Fitting a nanobody to a charged helical surface

A helical surface that mixes acids, bases and hydrophobic side chains poses an awkward chemical problem: a binder must cover the greasy parts without burying charges that have no partner. Here that surface belongs to an Immunity protein 30 domain-containing protein from unclassified Oscillospiraceae, and the binder is a 113-residue nanobody.

Target sequence: MSLLWMEHEPEFLHLVDTAFDHCQKEQTSYFDALPKHVQRIIYRDTRYNIDFLYTAYVLNDDKIMKDYASWLLRLMKSVLKDNLPEKTEDYVFRHFEHIRQAISEVIPAEKQAALFALIDCAQAGIREGDAVFPYRKRSVFAL

Starting nanobody: DVQLQASGGGSVQAGGSLRLSCVASQNDIFKYTMGWYRQVPGSQRERVALIIGDRTYYAGSVEGRFTISRDNAKNSIYLQMNNLKPEDSAVYYCRATRGVFYWGQGTQVTVSS

In silico complex, binder last:
């Protein structure tokens, strides 16, 4: 699988943009007031989440998604903790809800059920907490 | 940084047409996801149209009436708005994104019944 096709794939970018649009709308009261670098992090994370979701979908491996979500939560607690008016767990959980909504709007119906199941896996990882999986530096995200 | 300048707004009777333009400061605008948004005072901005590579996407409320296009040589995008309705009245903004967001200044569109 090549990451280069993802940068130029209109369907991928449409999904990313749609998911991010839902995120902005839900946070209307403070999103535009967030520091610019925080806004960029939120957009970057939307893109990474969808890229990882697609990877788990292609590989048919829900553990990839659960491990990723647990790692993302720990990272976001470190990076975003003082910039959001809510618990990081709730933010990350709801971020996956924005992705679910975007999938329902822009992804062909035959792919939706499998993608929703992967989102369920990610959200389970977030709610089961942070004790489940060790992170590795070789993951897709090099933060 | 991308700087965007939107223009072409104005007043028109319902059923009329307008063409909005958005010129970018960057010469490589073709690498960006470009879009048009609109906002009525007191409401959230809503997405109207996107252009990504050769593909276009529209809000359901404007599909069939609005057309987004890109001219890479002029470093511009356009929004052709036909069969305008009073509910299309808003400030229209263009946006560019490639990992970060850049917003243009708005241009007012007013459709009288």

All structures and outcomes here are computed, and only experiments could confirm them. Numbering is sequential along each chain, not by an antibody scheme. Each mutant is built on the best nanobody so far, called the reference, and compared with it.

Problem: In the nanobody, T33 of CDR1 grazes target L13, and G99 of CDR3 grazes target R40 and Y43. Is T33->E/G99->V predicted to bind more poorly than the starting design?

Solution: Yes, far more poorly, and no reliable pose emerges. An acid near target D17 or lost glycine flexibility could be responsible.

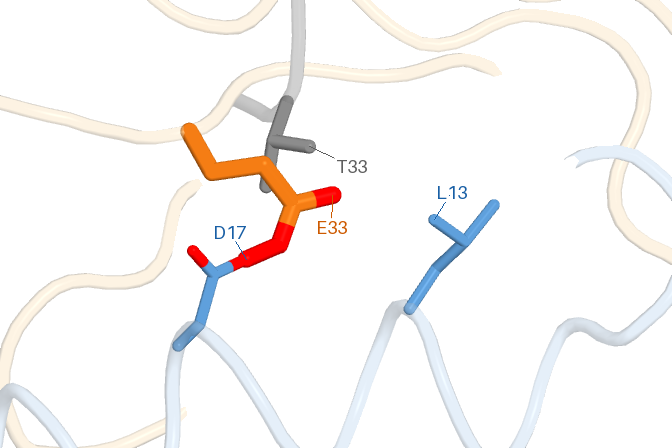
T33->E beside target L13 and D17, with the old side chain gray, the new one orange and target residues blue. Throughout, dashed lines are the polar contacts of just the one model drawn; the discussion ignores those that don't recur across predictions.

Problem: Y57 in CDR2 rests against target H14. Would Y57->K hurt the modelled grip?

Solution: Yes, severely, leaving the binder's placement uncertain. A flexible, charged lysine is probably a poor substitute for a flat ring against histidine.

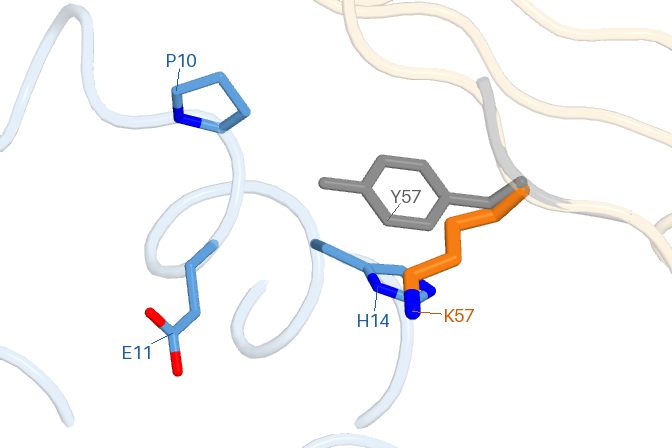
Y57->K, laid onto the earlier pose, with target P10, E11 and H14.

Problem: F30 in CDR1 makes no lasting contact with the target. Would F30->S be preferred over the reference?

Solution: Yes, it is predicted to bind better and becomes the reference. Elsewhere, binder V100 now meets target K36 and binder F101 meets target Q24. The serine has no steady contact either, so direct interactions do not explain its effect.

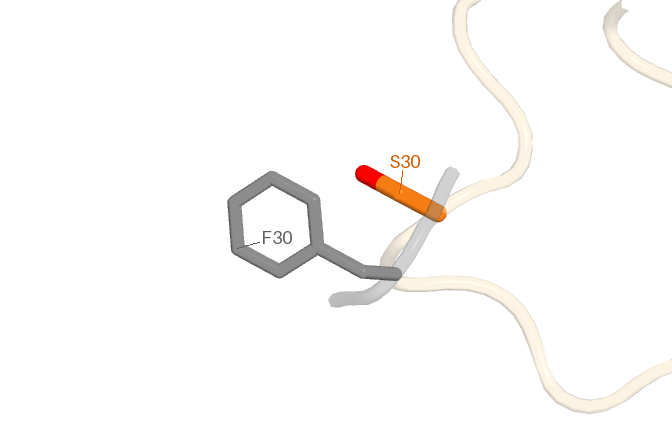
F30->S, with no target residue close enough to draw.

Problem: R55 in CDR2 lies against target P10 and forms a salt bridge with E11, while binder G99 skims target Q39, R40 and Y43. What does R55->W/G99->K do to predicted affinity?

Solution: It lowers it sharply, with no dependable pose. Tryptophan cannot keep the salt bridge, and lysine may be repelled by target R40.

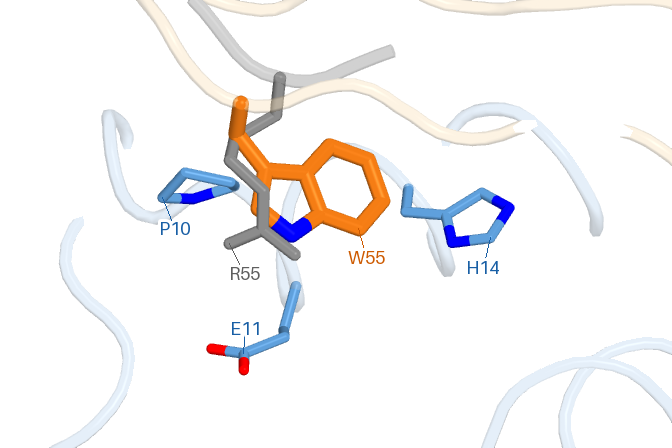
R55->W near target P10, E11 and H14.

Problem: F101 in CDR3 nestles against target F20, Q24 and Y43, with a backbone hydrogen bond to K36. Binder T33 brushes target L13 and D17, and binder R55 pairs with target E11. Does T33->N/R55->K/F101->M make the binder less effective?

Solution: Yes, predicted binding weakens. Binder N33 stays marginal, K55 misses target E11, and M101 keeps target F20 and Q24 but loses Y43 and K36. These losses may outweigh a new hydrogen bond from binder Y37 to target D21, though no single mutation can be blamed.

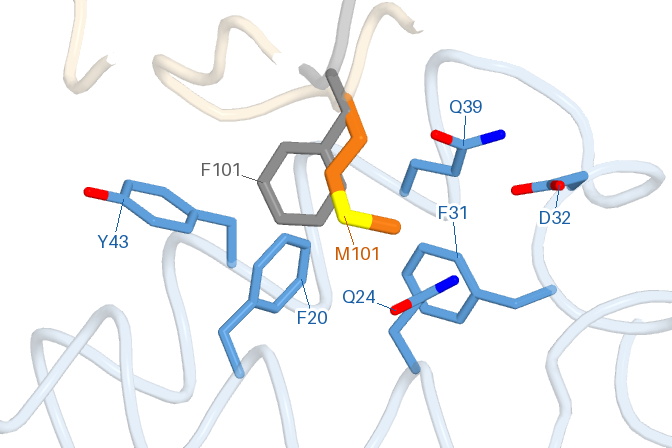
F101->M among target F20, Q24, F31 and Y43.

Problem: L50 in CDR2 leans on target D17. In CDR3, T97 grazes target D17 and Y43, and V100 lies against target K36 and R40. Is L50->R/T97->Y/V100->L an improvement?

Solution: No, it is a large predicted regression. Binder R50 forms salt bridges with target D17 and D21, and Y97 meets target Y43. However, binder R47 loses its bonds to target D17 and T18, and binder L100 makes only faint contact. The added arginine may displace established partners.

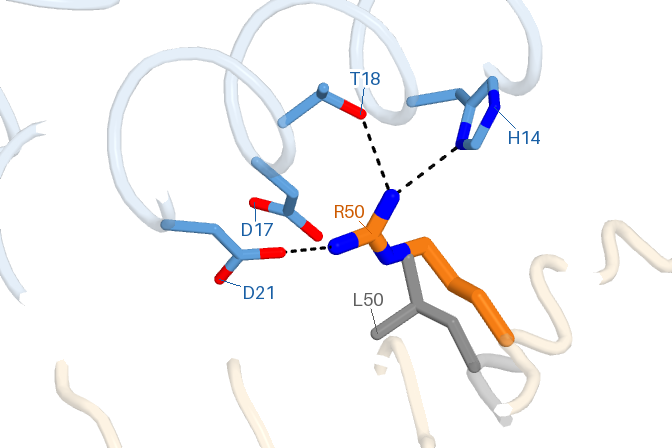
L50->R facing target H14, D17, T18 and D21.

Problem: Binder L50 touches target D17, R95 of CDR3 forms a salt bridge with that same acid, and binder F101 covers target F20, Q24 and Y43. Is L50->S/R95->L/F101->S expected to bind more poorly than the reference?

Solution: Yes, much more poorly. Binder S50 hydrogen bonds to target D17, but the pose shifts, taking L95 to target P10 and S101 to target E11. Removing a charge pair and a hydrophobic anchor together probably unseats the loop.

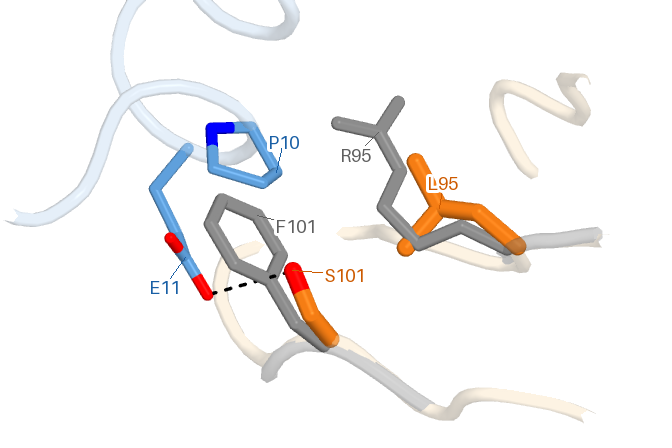
F101->S and R95->L near target P10 and E11, with the old binder laid onto the new pose.

Problem: I52 in CDR2 sits among target P10, L13 and H14. Would I52->R hurt the binder's grip?

Solution: Yes, computed binding falls steeply, and the complex cannot be modelled with confidence. This largely nonpolar patch seems ill suited to a long, charged side chain.

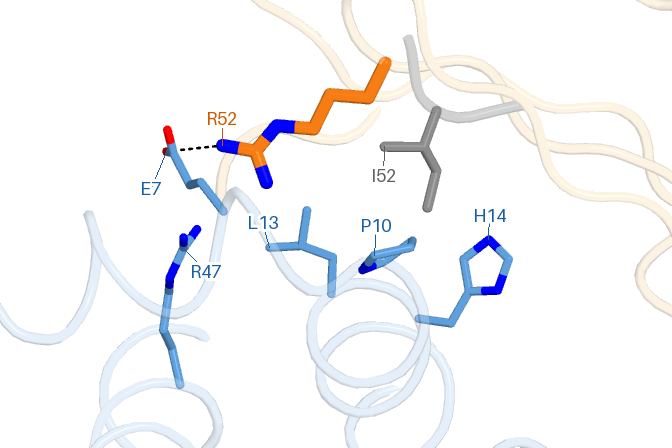
I52->R near target E7, P10, L13 and H14.

Problem: R98 in CDR3 only brushes target Y43. Would R98->D be preferred over the reference?

Solution: No, predicted binding is about the same, so the reference stays. The aspartate finds no steady partner, and binder F101 loses its backbone bond to target K36. The reversal is probably tolerated because neither side chain engages much here.

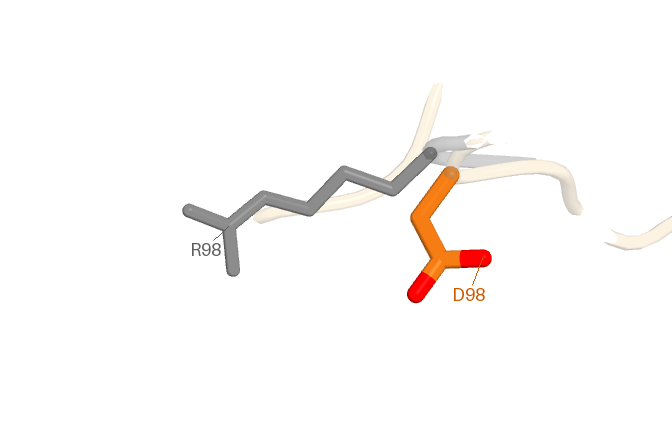
R98->D, with no target residue near enough to show.

Problem: Binder Y57 rests on target H14, and binder F101 on target F20, Q24 and Y43. What does Y57->F/F101->A do to predicted affinity?

Solution: It lowers it. Binder F57 keeps the histidine contact, but A101 merely grazes target K36. Uncovering the target's aromatic patch is the likelier cost, although binder T97 now reaches target Y43.

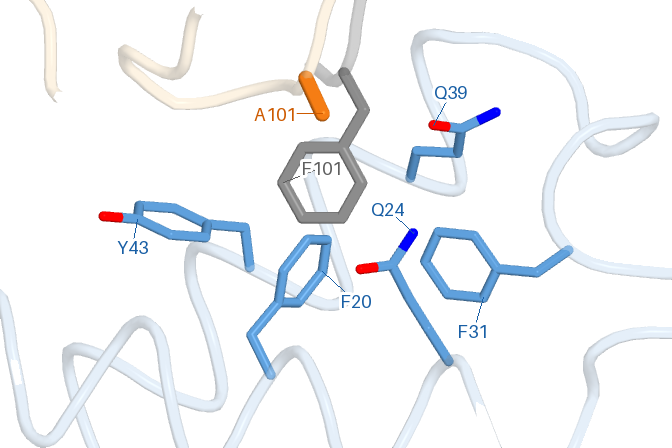
F101->A beside target F20, Q24, F31 and Y43.

Problem: Binder Y57 contacts target H14, R98 skims target Y43, and F101 covers the patch around target F20. Does Y57->F/R98->D/F101->M make the binder less effective?

Solution: No, it is predicted to be more effective, and all three mutations enter the reference. Binder F57 touches target P10 and H14, D98 forms a salt bridge with target R40, and M101 holds target F20 and Q24. Binder D1 and Y37 also gain bonds to target K36 and D21, respectively. Each mutation has already appeared in a mutant that brought no gain, so context seems to matter. Perhaps flexible methionine lets the aspartate reach its partner.

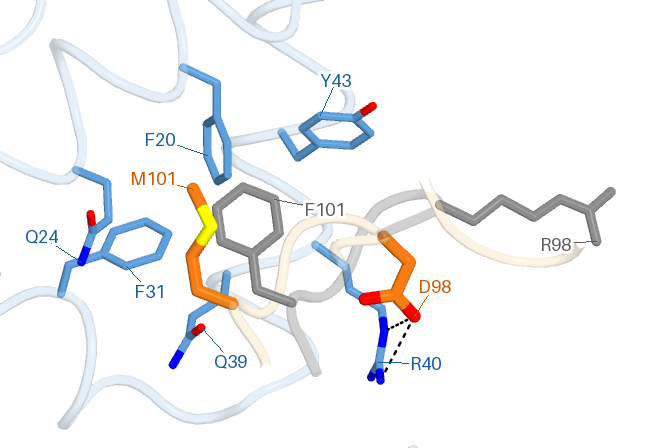
F101->M and R98->D with target F20, Q24, R40 and Y43.

Problem: Binder T33 grazes target D17 and Y43, F57 covers target P10 and H14, and Y102 of CDR3 hydrogen bonds to target R40. Is T33->S/F57->T/Y102->T an improvement?

Solution: No, predicted binding is far worse. Binder S33 gains a hydrogen bond to target D17, but T57 keeps only target H14, T102 disengages, and I52 loses target L13 and H14. The threonines are probably too short to replace the rings.

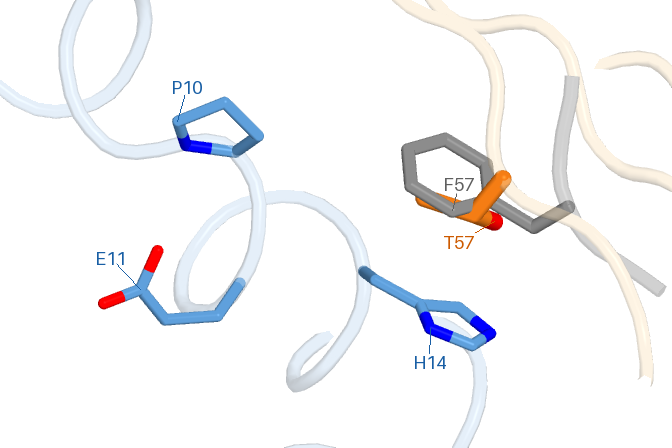
F57->T near target P10, E11 and H14.

Problem: Binder I52 fits against target P10, L13 and H14, T97 skims target D17 and F20, and D98 pairs with target R40. Is I52->M/T97->R/D98->G predicted to bind more poorly than the reference?

Solution: Yes, by a wide margin, and no trustworthy pose results. Glycine forfeits the salt bridge, while arginine and methionine may fit badly, but their effects cannot be separated.

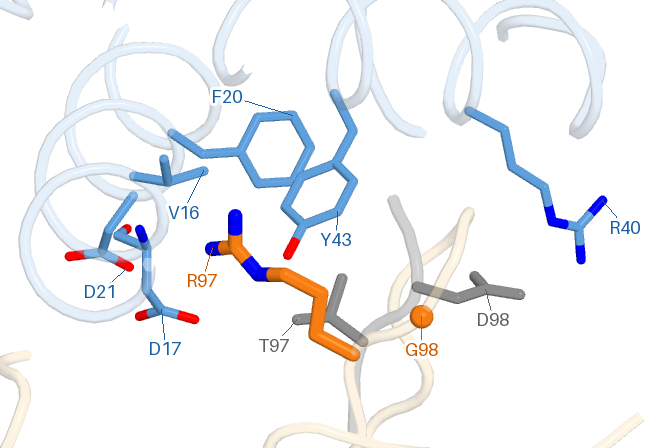
T97->R and D98->G, laid onto the earlier pose, with target D17, F20, R40 and Y43.

Problem: Binder R55 engages target P10 and E11, and binder V100 lies against target K36, Q39 and R40. Would R55->K/V100->A hurt the binder's grip?

Solution: No, the predicted grip improves, and this mutant becomes the reference. Binder K55 keeps both partners, including the salt bridge, and A100 still touches target K36 and R40. Binder M101 gains a backbone hydrogen bond to target K36, and framework R45 pairs with target D32, though binder D1 loses its salt bridge. The smaller alanine may let the loop settle closer, but neither mutation is tested alone.

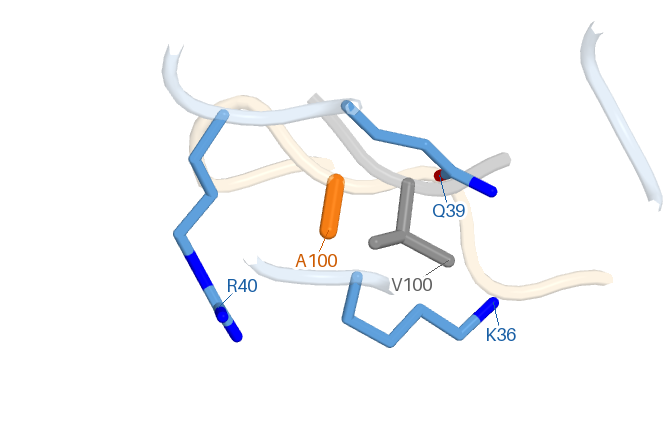
V100->A beside target K36, Q39 and R40.

Problem: Binder R95 pairs with target D17, A100 touches target K36 and R40, and M101 covers target F20 and Y43 while its backbone bonds to K36 and Q39. Would R95->N/A100->Y/M101->Y be preferred over the reference?

Solution: No, the reference is predicted to bind far better. Binder Y100 contacts target K36, Q39 and R40, but N95 has no steady partner and Y101 retains only target F20. The lost salt bridge and added bulk are both plausible causes.

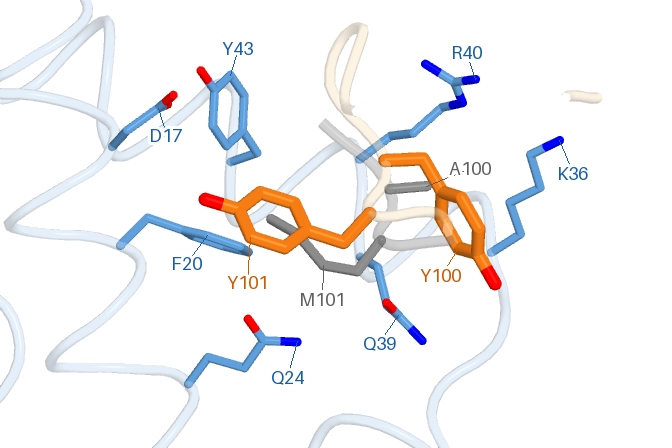
M101->Y and A100->Y with target F20, K36, Q39, R40 and Y43.

The best design overall carries F30->S/R55->K/Y57->F/R98->D/V100->A/F101->M. It is predicted to bind far better than the start, with a confidently modelled interface.

Final nanobody: DVQLQASGGGSVQAGGSLRLSCVASQNDISKYTMGWYRQVPGSQRERVALIIGDKTFYAGSVEGRFTISRDNAKNSIYLQMNNLKPEDSAVYYCRATDGAMYWGQGTQVTVSS

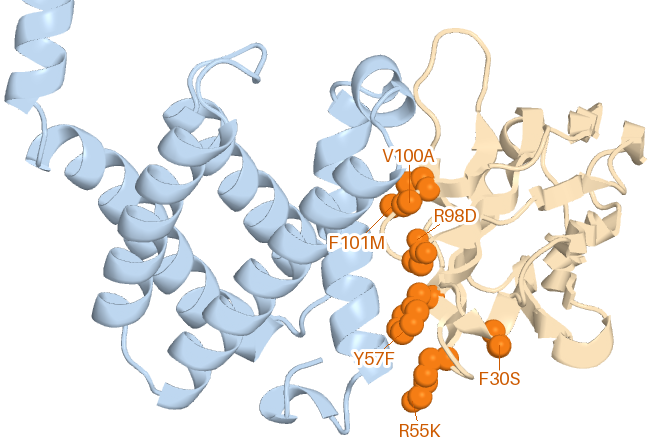
The final complex, with the target pale blue, the binder pale orange and side chains that differ from the start as orange spheres.

The predictions favor a binder that answers the target's charges in place: R47 and R95 for target D17, K55 for target E11, R45 for target D32, and D98 for target R40. Binder Y37, Q44 and Y102 add hydrogen bonds to target D21, the K25 backbone and R40, respectively.

They also favor covering both hydrophobic patches. Target P10, L13 and H14 suit isoleucine at binder position 52, flanked by leucine at 50 and an aromatic ring at 57. Target F20 and Y43 suit methionine or phenylalanine at binder position 101, with a small neighbor at 100. Away from the interface, serine is preferred to phenylalanine at binder position 30.

The clearest changes to avoid in the binder are positive charges at 52 and 57. Combined mutants also argue, less directly, against removing R95, shrinking 101 to alanine or serine, replacing G99, or crowding 50, 97 and 100 with larger side chains.